Reading a nanobody interface with a UPF0102 protein

The surface this nanobody covers on CL816_08640, a UPF0102 protein from Legionellales, combines a helix face, the edge of a strand and neighboring loops. Every structure and binding effect here is a model's prediction, with no assay behind it.

Target: MPSPRQDQGYYVEQQAKRFLKKKGFIYLSQHFQCRFGEIDLIMKDGDTLVFVEVRSRQLSSYSNALESISLNKQRKLIKAIHVYLHSHQLPHLTDCRIDIVGKDGSNKLYWIQNALEVQY

Starting nanobody: QVQLQESGGGLEQAGDSLRLSCAASGLTFGINYIGWFRQAPGKEREFVAYIILELGLTYYTNSVKGRFTISRDNAKNTVYLQMNSLKPEDTAVYYCARRSGIRLGGSPPPPYYWGQGTQVTVSS

Co-folded model of the target and the binder:
Amino acid sequence: MPSPRQDQGYYVEQQAKRFLKKKGFIYLSQHFQCRFGEIDLIMKDGDTLVFVEVRSRQLSSYSNALESISLNKQRKLIKAIHVYLHSHQLPHLTDCRIDIVGKDGSNKLYWIQNALEVQY
Amino acid sequence: QVQLQESGGGLEQAGDSLRLSCAASGLTFGINYIGWFRQAPGKEREFVAYIILELGLTYYTNSVKGRFTISRDNAKNTVYLQMNSLKPEDTAVYYCARRSGIRLGGSPPPPYYWGQGTQVTVSS
Repeated sequence: MPSPRQDQGYYVEQQAKRFLKKKGFIYLSQHFQCRFGEIDLIMKDGDTLVFVEVRSRQLSSYSNALESISLNKQRKLIKAIHVYLHSHQLPHLTDCRIDIVGKDGSNKLYWIQNALEVQY
Repeated sequence: QVQLQESGGGLEQAGDSLRLSCAASGLTFGINYIGWFRQAPGKEREFVAYIILELGLTYYTNSVKGRFTISRDNAKNTVYLQMNSLKPEDTAVYYCARRSGIRLGGSPPPPYYWGQGTQVTVSS
């Protein structure tokens, strides 16, 4: 049996997937892992690939959500994204972005689109 | 800032091998795609192969799979294209190219930085 923390994380991920599907996103994959990092959810919004970081930690604002992702975790996520794109033969002309979905202090979902602006 | 210097082009016969080199300098911190494009006379520049320097991952266009190999030196300053089993249709000017990162929504596409090109001619 998973621990209560593992159950909560899985539950939030399923909520995030359902929420984004209701927004018209297409589900592609979840829990993509490679030796450089991992990606929680991979969705498509029209022609744009959306890599979703799911946060189960309760936060009071979206600025706290952005601050909670360390530079090291951001770098690992970027590397994992490049591995994903490479394995799917998409590296040349790929429109993509990184979104955050998580739970706020009232246990409601928050969604931050284009949450990580990377210089590349 | 980013500078790419190709070398190793020349005249070969069909079936022969040739190795191209691309010396890169001025690369930025992050993820660097370095690869090769080629342009035959009267044709558009076409993709050949790339390597993601930081990750060691490679990708090839279908017409060169199994014949060409892209690699890097230990210092990651030089990228090589080993071209085996050359064909007359491989005749082209070969350009080393670098780009960084991925295109994120709302951002301009990352620019390509190009070398000056090196001629490869394969006679039958």

Numbering runs sequentially along each chain rather than following an antibody scheme. Each candidate edits the nanobody and is compared with the reference, the best design so far, initially the starting sequence.

What does I52L+G101L do?

Prediction: It performs level with the reference in silico and is set aside. In CDR3, Leu101 gains contact with target Pro91 and a backbone hydrogen bond to target Thr94. In CDR2, Leu52 only grazes the helix, and Thr58 loses its bond to target His86, so gains and losses may cancel.

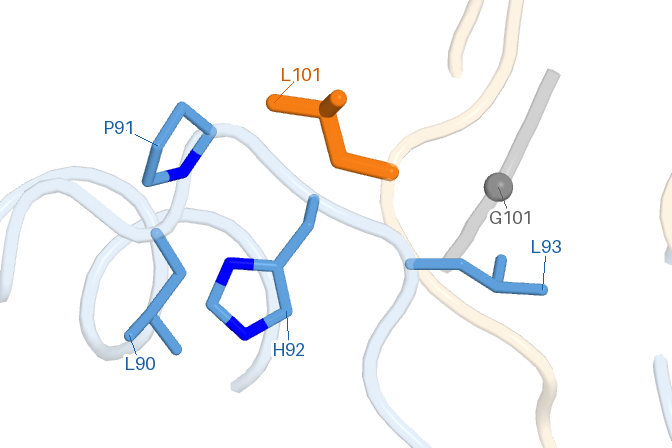
G101L near target Pro91 and His92, with the old side chain gray, the new one orange and target residues blue. The close-ups each come from a single predicted structure, whose polar contacts are dashed; the text follows the consensus of the predictions, so the two can differ.

How does I31L+L55V fare?

Prediction: It underperforms badly in silico, yielding no reliable binding pose. In the reference, CDR1's Ile31 rests on target His82, and CDR2's Leu55 on target Phe36 and Lys79. Both edits stay hydrophobic, suggesting that shape matters at one or both sites.

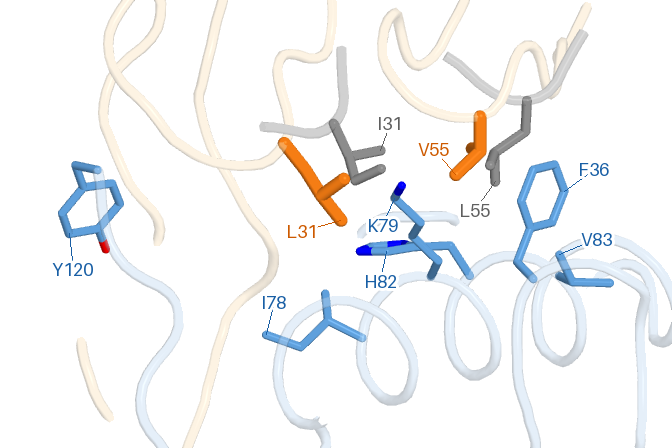
I31L and L55V near target Phe36, Lys79 and His82.

What follows from I52Q+G105Y?

Prediction: This pair also underperforms heavily in silico, without a credible complex. Ile52 has no stable target contact to lose, whereas CDR3's Gly105 bonds through its backbone to target Cys96 and Asn114. A bulky ring might disturb that pairing, though glutamine could also be responsible.

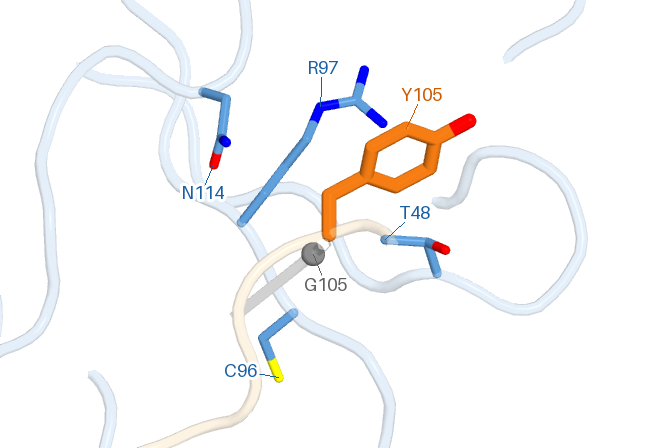
G105Y near target Cys96, Arg97 and Asn114.

What about G106N alone?

Prediction: It outperforms the reference in silico and replaces it. Gly106 makes no lasting contact, while asparagine brushes target Asn114 and nearby Leu104 gains packing against target Ile98. Replacing flexible glycine may help settle CDR3.

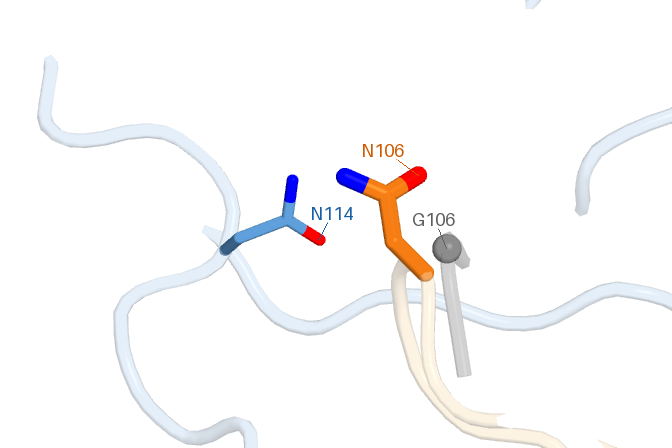
G106N beside target Asn114.

How does G105D+Y112L compare?

Prediction: In silico, it underperforms. Asp105 keeps the backbone bond to target Cys96, while Leu112 gives up tyrosine's faint contact with target His92. Negative charge near target Asp95 could be unfavorable, although the contacts do not establish a cause.

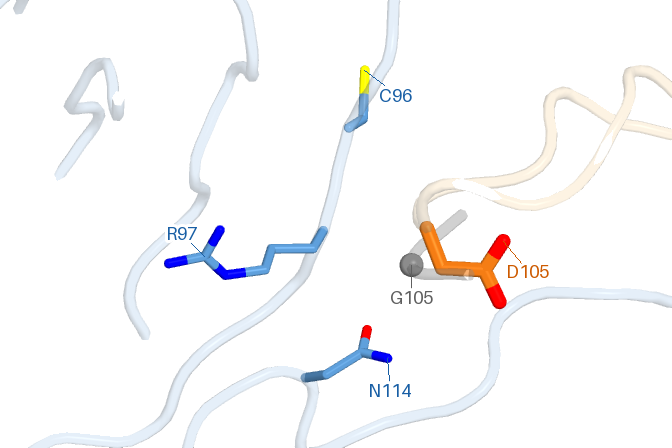
G105D near target Cys96, Arg97 and Asn114.

What happens with I102Y+S107N?

Prediction: The candidate underperforms in silico. Ile102 nestles against target His82, Leu85 and Cys96; the larger tyrosine instead meets target Ile78, Val118 and Tyr120. Asn107 gains a hydrogen bond to target Glu117, but the binder's Arg103 loses its salt bridge to target Asp95, suggesting a costly loop shift.

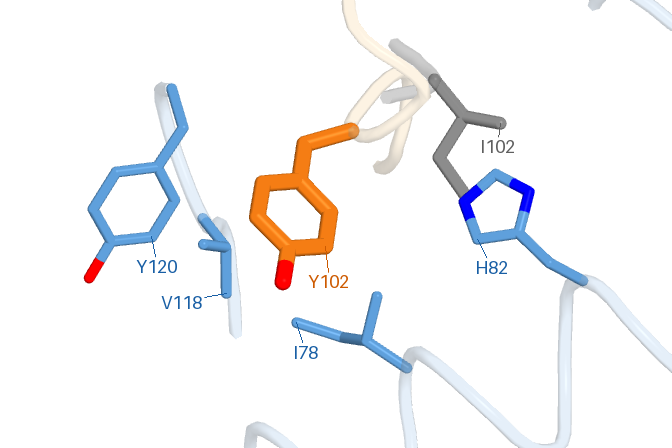
I102Y among target Ile78, His82, Val118 and Tyr120.

Where does I31F+Y50Q land?

Prediction: It underperforms by a wide margin in silico. Phe31 extends isoleucine's contact with target His82 to Ile78 and Lys79. In CDR2, however, Gln50 loses tyrosine's packing and hydrogen bond with target His86, and Ile102 leaves target Cys96. Either edit could be responsible.

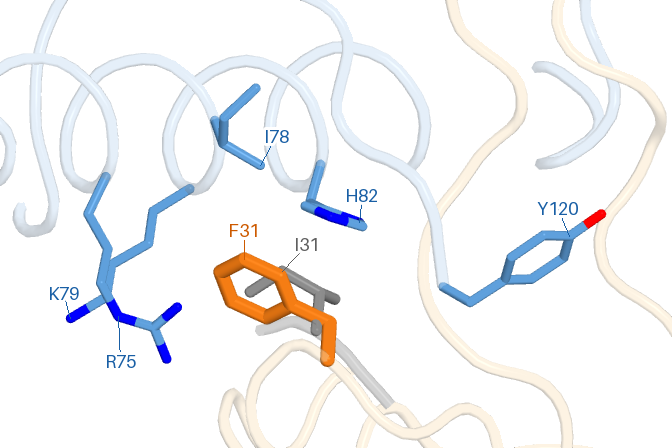
I31F near target Ile78, Lys79 and His82.

What is the effect of Y33N+R103K?

Prediction: It matches the reference in silico and is not kept. Asn33 forfeits tyrosine's packing and hydrogen bond with target His82. Lys103, positive like arginine, preserves the salt bridge to target Asp95 and backbone bond to Cys96, adding packing on Leu93. New contacts may offset the losses.

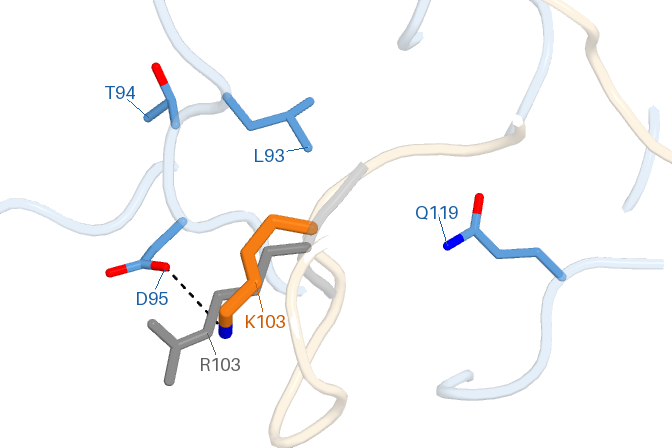
R103K near target Leu93, Thr94 and Asp95.

How does I31W+G101S perform?

Prediction: It underperforms severely in silico, and no dependable pose emerges. Tryptophan is much larger than Ile31 and may fit poorly against target His82. Gly101 only skims target His82 and Gln119, but serine could restrict the loop's backbone.

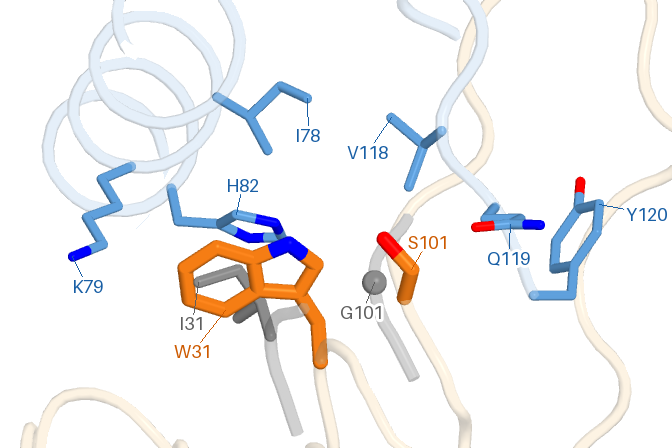
I31W and G101S near target His82, Gln119 and Tyr120.

What comes of R103L+N106S?

Prediction: The pair underperforms in silico. Uncharged Leu103 loses both the salt bridge to target Asp95 and the backbone bond to Cys96. Ser106 also drops asparagine's light contact with target Asn114. Alongside the lysine result, this suggests that position 103 benefits from positive charge.

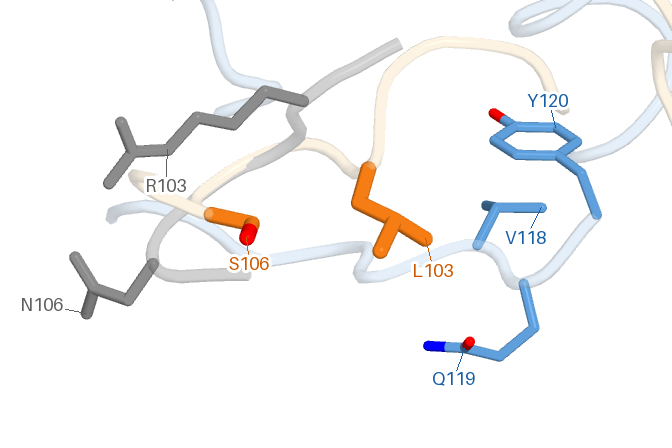
R103L and N106S, with target Val118, Gln119 and Tyr120.

What about Y33L+L104P?

Prediction: In silico it greatly underperforms, leaving the pose uncertain. Tyr33's ring and hydrogen bond at target His82 are removed, and Leu104 normally lies against target Cys96, Arg97, Ile98, Glu117 and Gln119. Since the Asn33 candidate holds level, proline distorting the strand pairing is the likelier cause.

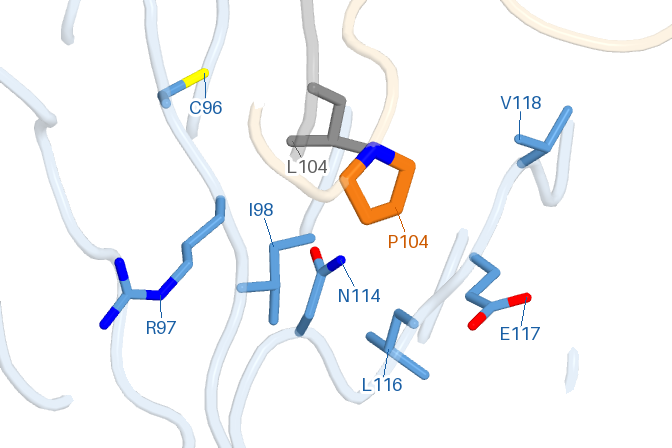
L104P near target Cys96, Arg97, Ile98 and Glu117.

How does I102L+G105K fare?

Prediction: It outperforms in silico, becoming the reference. Leu102 keeps contact with target His82 but trades Leu85 and Cys96 for Ile81 and Val118. Lys105 retains the backbone bond to target Cys96 and reaches Thr48. Leucine's shape, lysine's reach, or both may outweigh Leu104's lost contact with target Ile98.

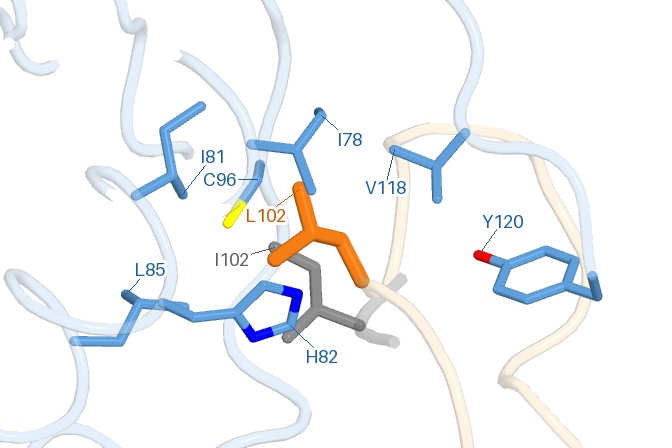
I102L among target Ile81, His82, Leu85 and Val118.

What does S100Y+Y112I do?

Prediction: This candidate outperforms in silico, and both edits carry forward. Where Ser100 merely grazes target Tyr120, tyrosine lies against both Gln119 and Tyr120 and bonds to Gln119's backbone. Ile112 loses a hydrogen bond to target His92, which the binder's Tyr33 now contacts. The added ring at 100 plausibly helps, though it is never tested alone.

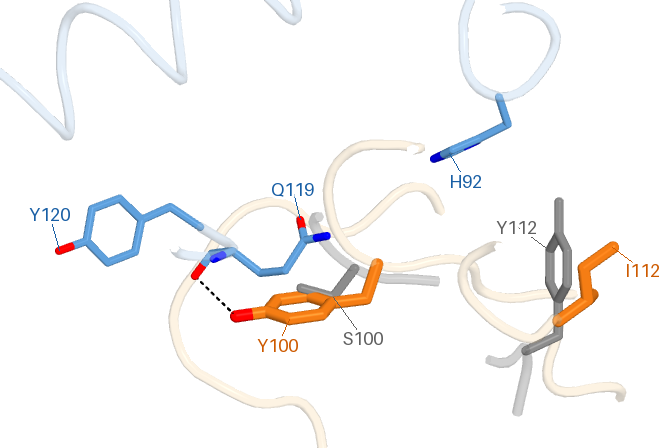
S100Y and Y112I near target His92, Gln119 and Tyr120.

How does L57Y+L104G compare?

Prediction: It underperforms drastically in silico, with no trustworthy pose. CDR2's Leu57 covers target Val83 and His86, where tyrosine may be too bulky. Glycine removes the side chain with which Leu104 meets target Glu117 and may loosen CDR3.

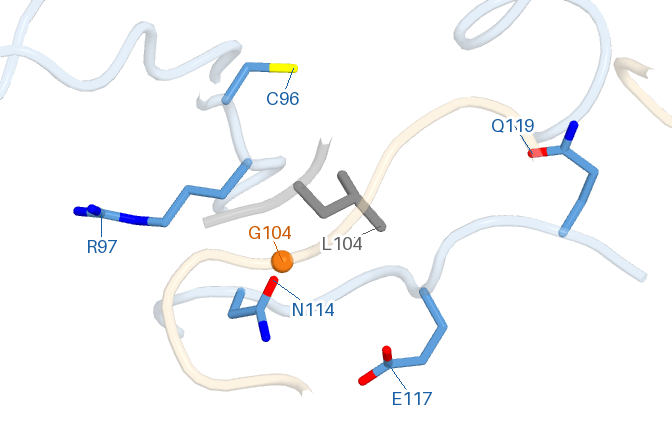
L104G near target Cys96, Arg97 and Glu117.

What follows from L57P+L102V?

Prediction: Here too the candidate underperforms sharply in silico and lacks a convincing pose. Proline may bend CDR2 away from target Val83 and His86. Valine may be too short to reproduce Leu102's fit against target Ile81 and His82.

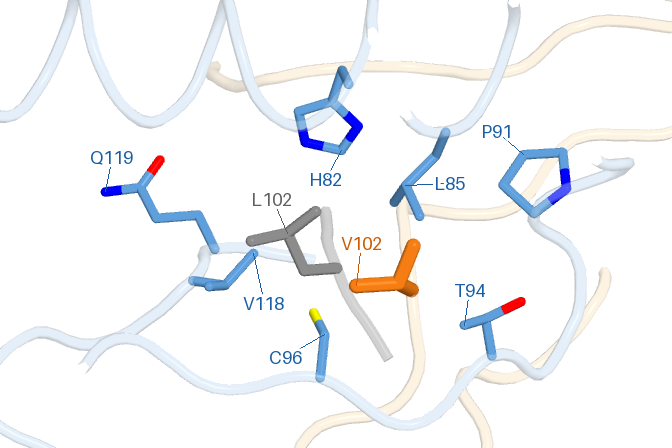
L102V near target His82, Leu85 and Val118.

What happens with L102I+K105G?

Prediction: Restoring these starting residues underperforms by a large margin in silico. Ile102 swaps target Ile81 for Leu85 and loses the backbone's bond to Gln119. Gly105 still pairs with target Cys96 but lacks lysine's contacts with Thr48 and Asp95. This supports the Leu102 and Lys105 combination without separating their contributions.

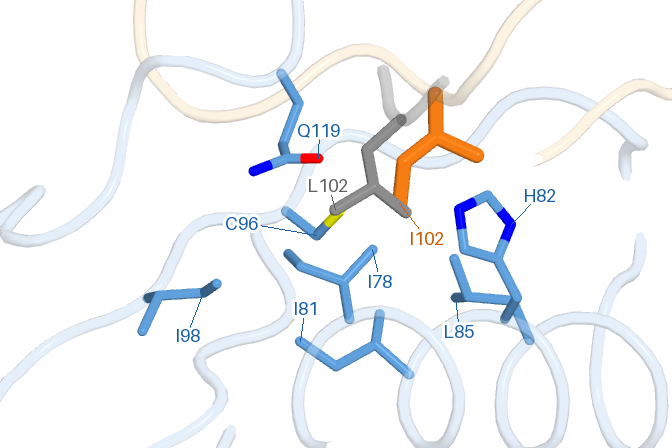
L102I among target Ile81, His82, Leu85 and Gln119.

The best design overall is S100Y+I102L+G105K+G106N+Y112I. It far outperforms the starting nanobody in silico, and its interface is modelled with confidence.

Final nanobody: QVQLQESGGGLEQAGDSLRLSCAASGLTFGINYIGWFRQAPGKEREFVAYIILELGLTYYTNSVKGRFTISRDNAKNTVYLQMNSLKPEDTAVYYCARRYGLRLKNSPPPPIYWGQGTQVTVSS

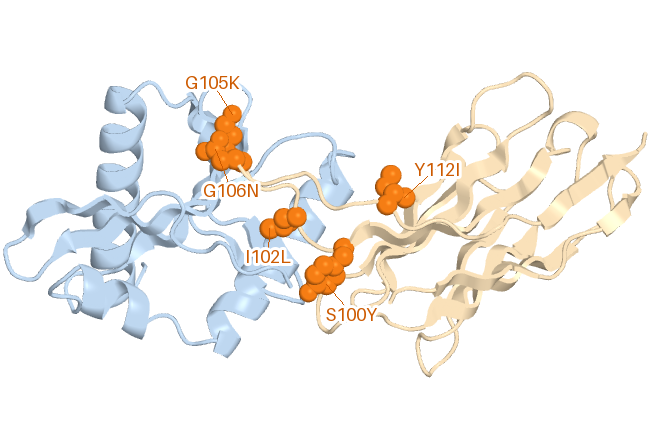
The final complex, with the target pale blue, the binder pale orange and side chains that differ from the start as orange spheres.

The predictions favor a binder that covers the target's helix while pairing with its strand edge. On the helix side, that means Ile31 against target His82, Tyr50 against target His86, and leucines at 55 and 57 against target Phe36, Lys79, Val83 and His86. Tyr33 also meets target His82 but appears more replaceable.

In CDR3, they favor an aromatic hydrogen-bond donor at 100 for target Gln119 and Tyr120, leucine at 102 for target Ile81 and His82, and positive charge at 103 for target Asp95. Leucine at 104, lysine at 105 and asparagine at 106 complete the loop, with the backbones of 103 and 105 bonding to target Cys96.

The predictions discourage replacing Ile31, Tyr50, Leu55 or Leu57, placing tyrosine or valine at 102, neutralizing 103, using proline or glycine at 104, and putting aspartate or tyrosine at 105. These cautions all come from paired edits, so each remains an inference.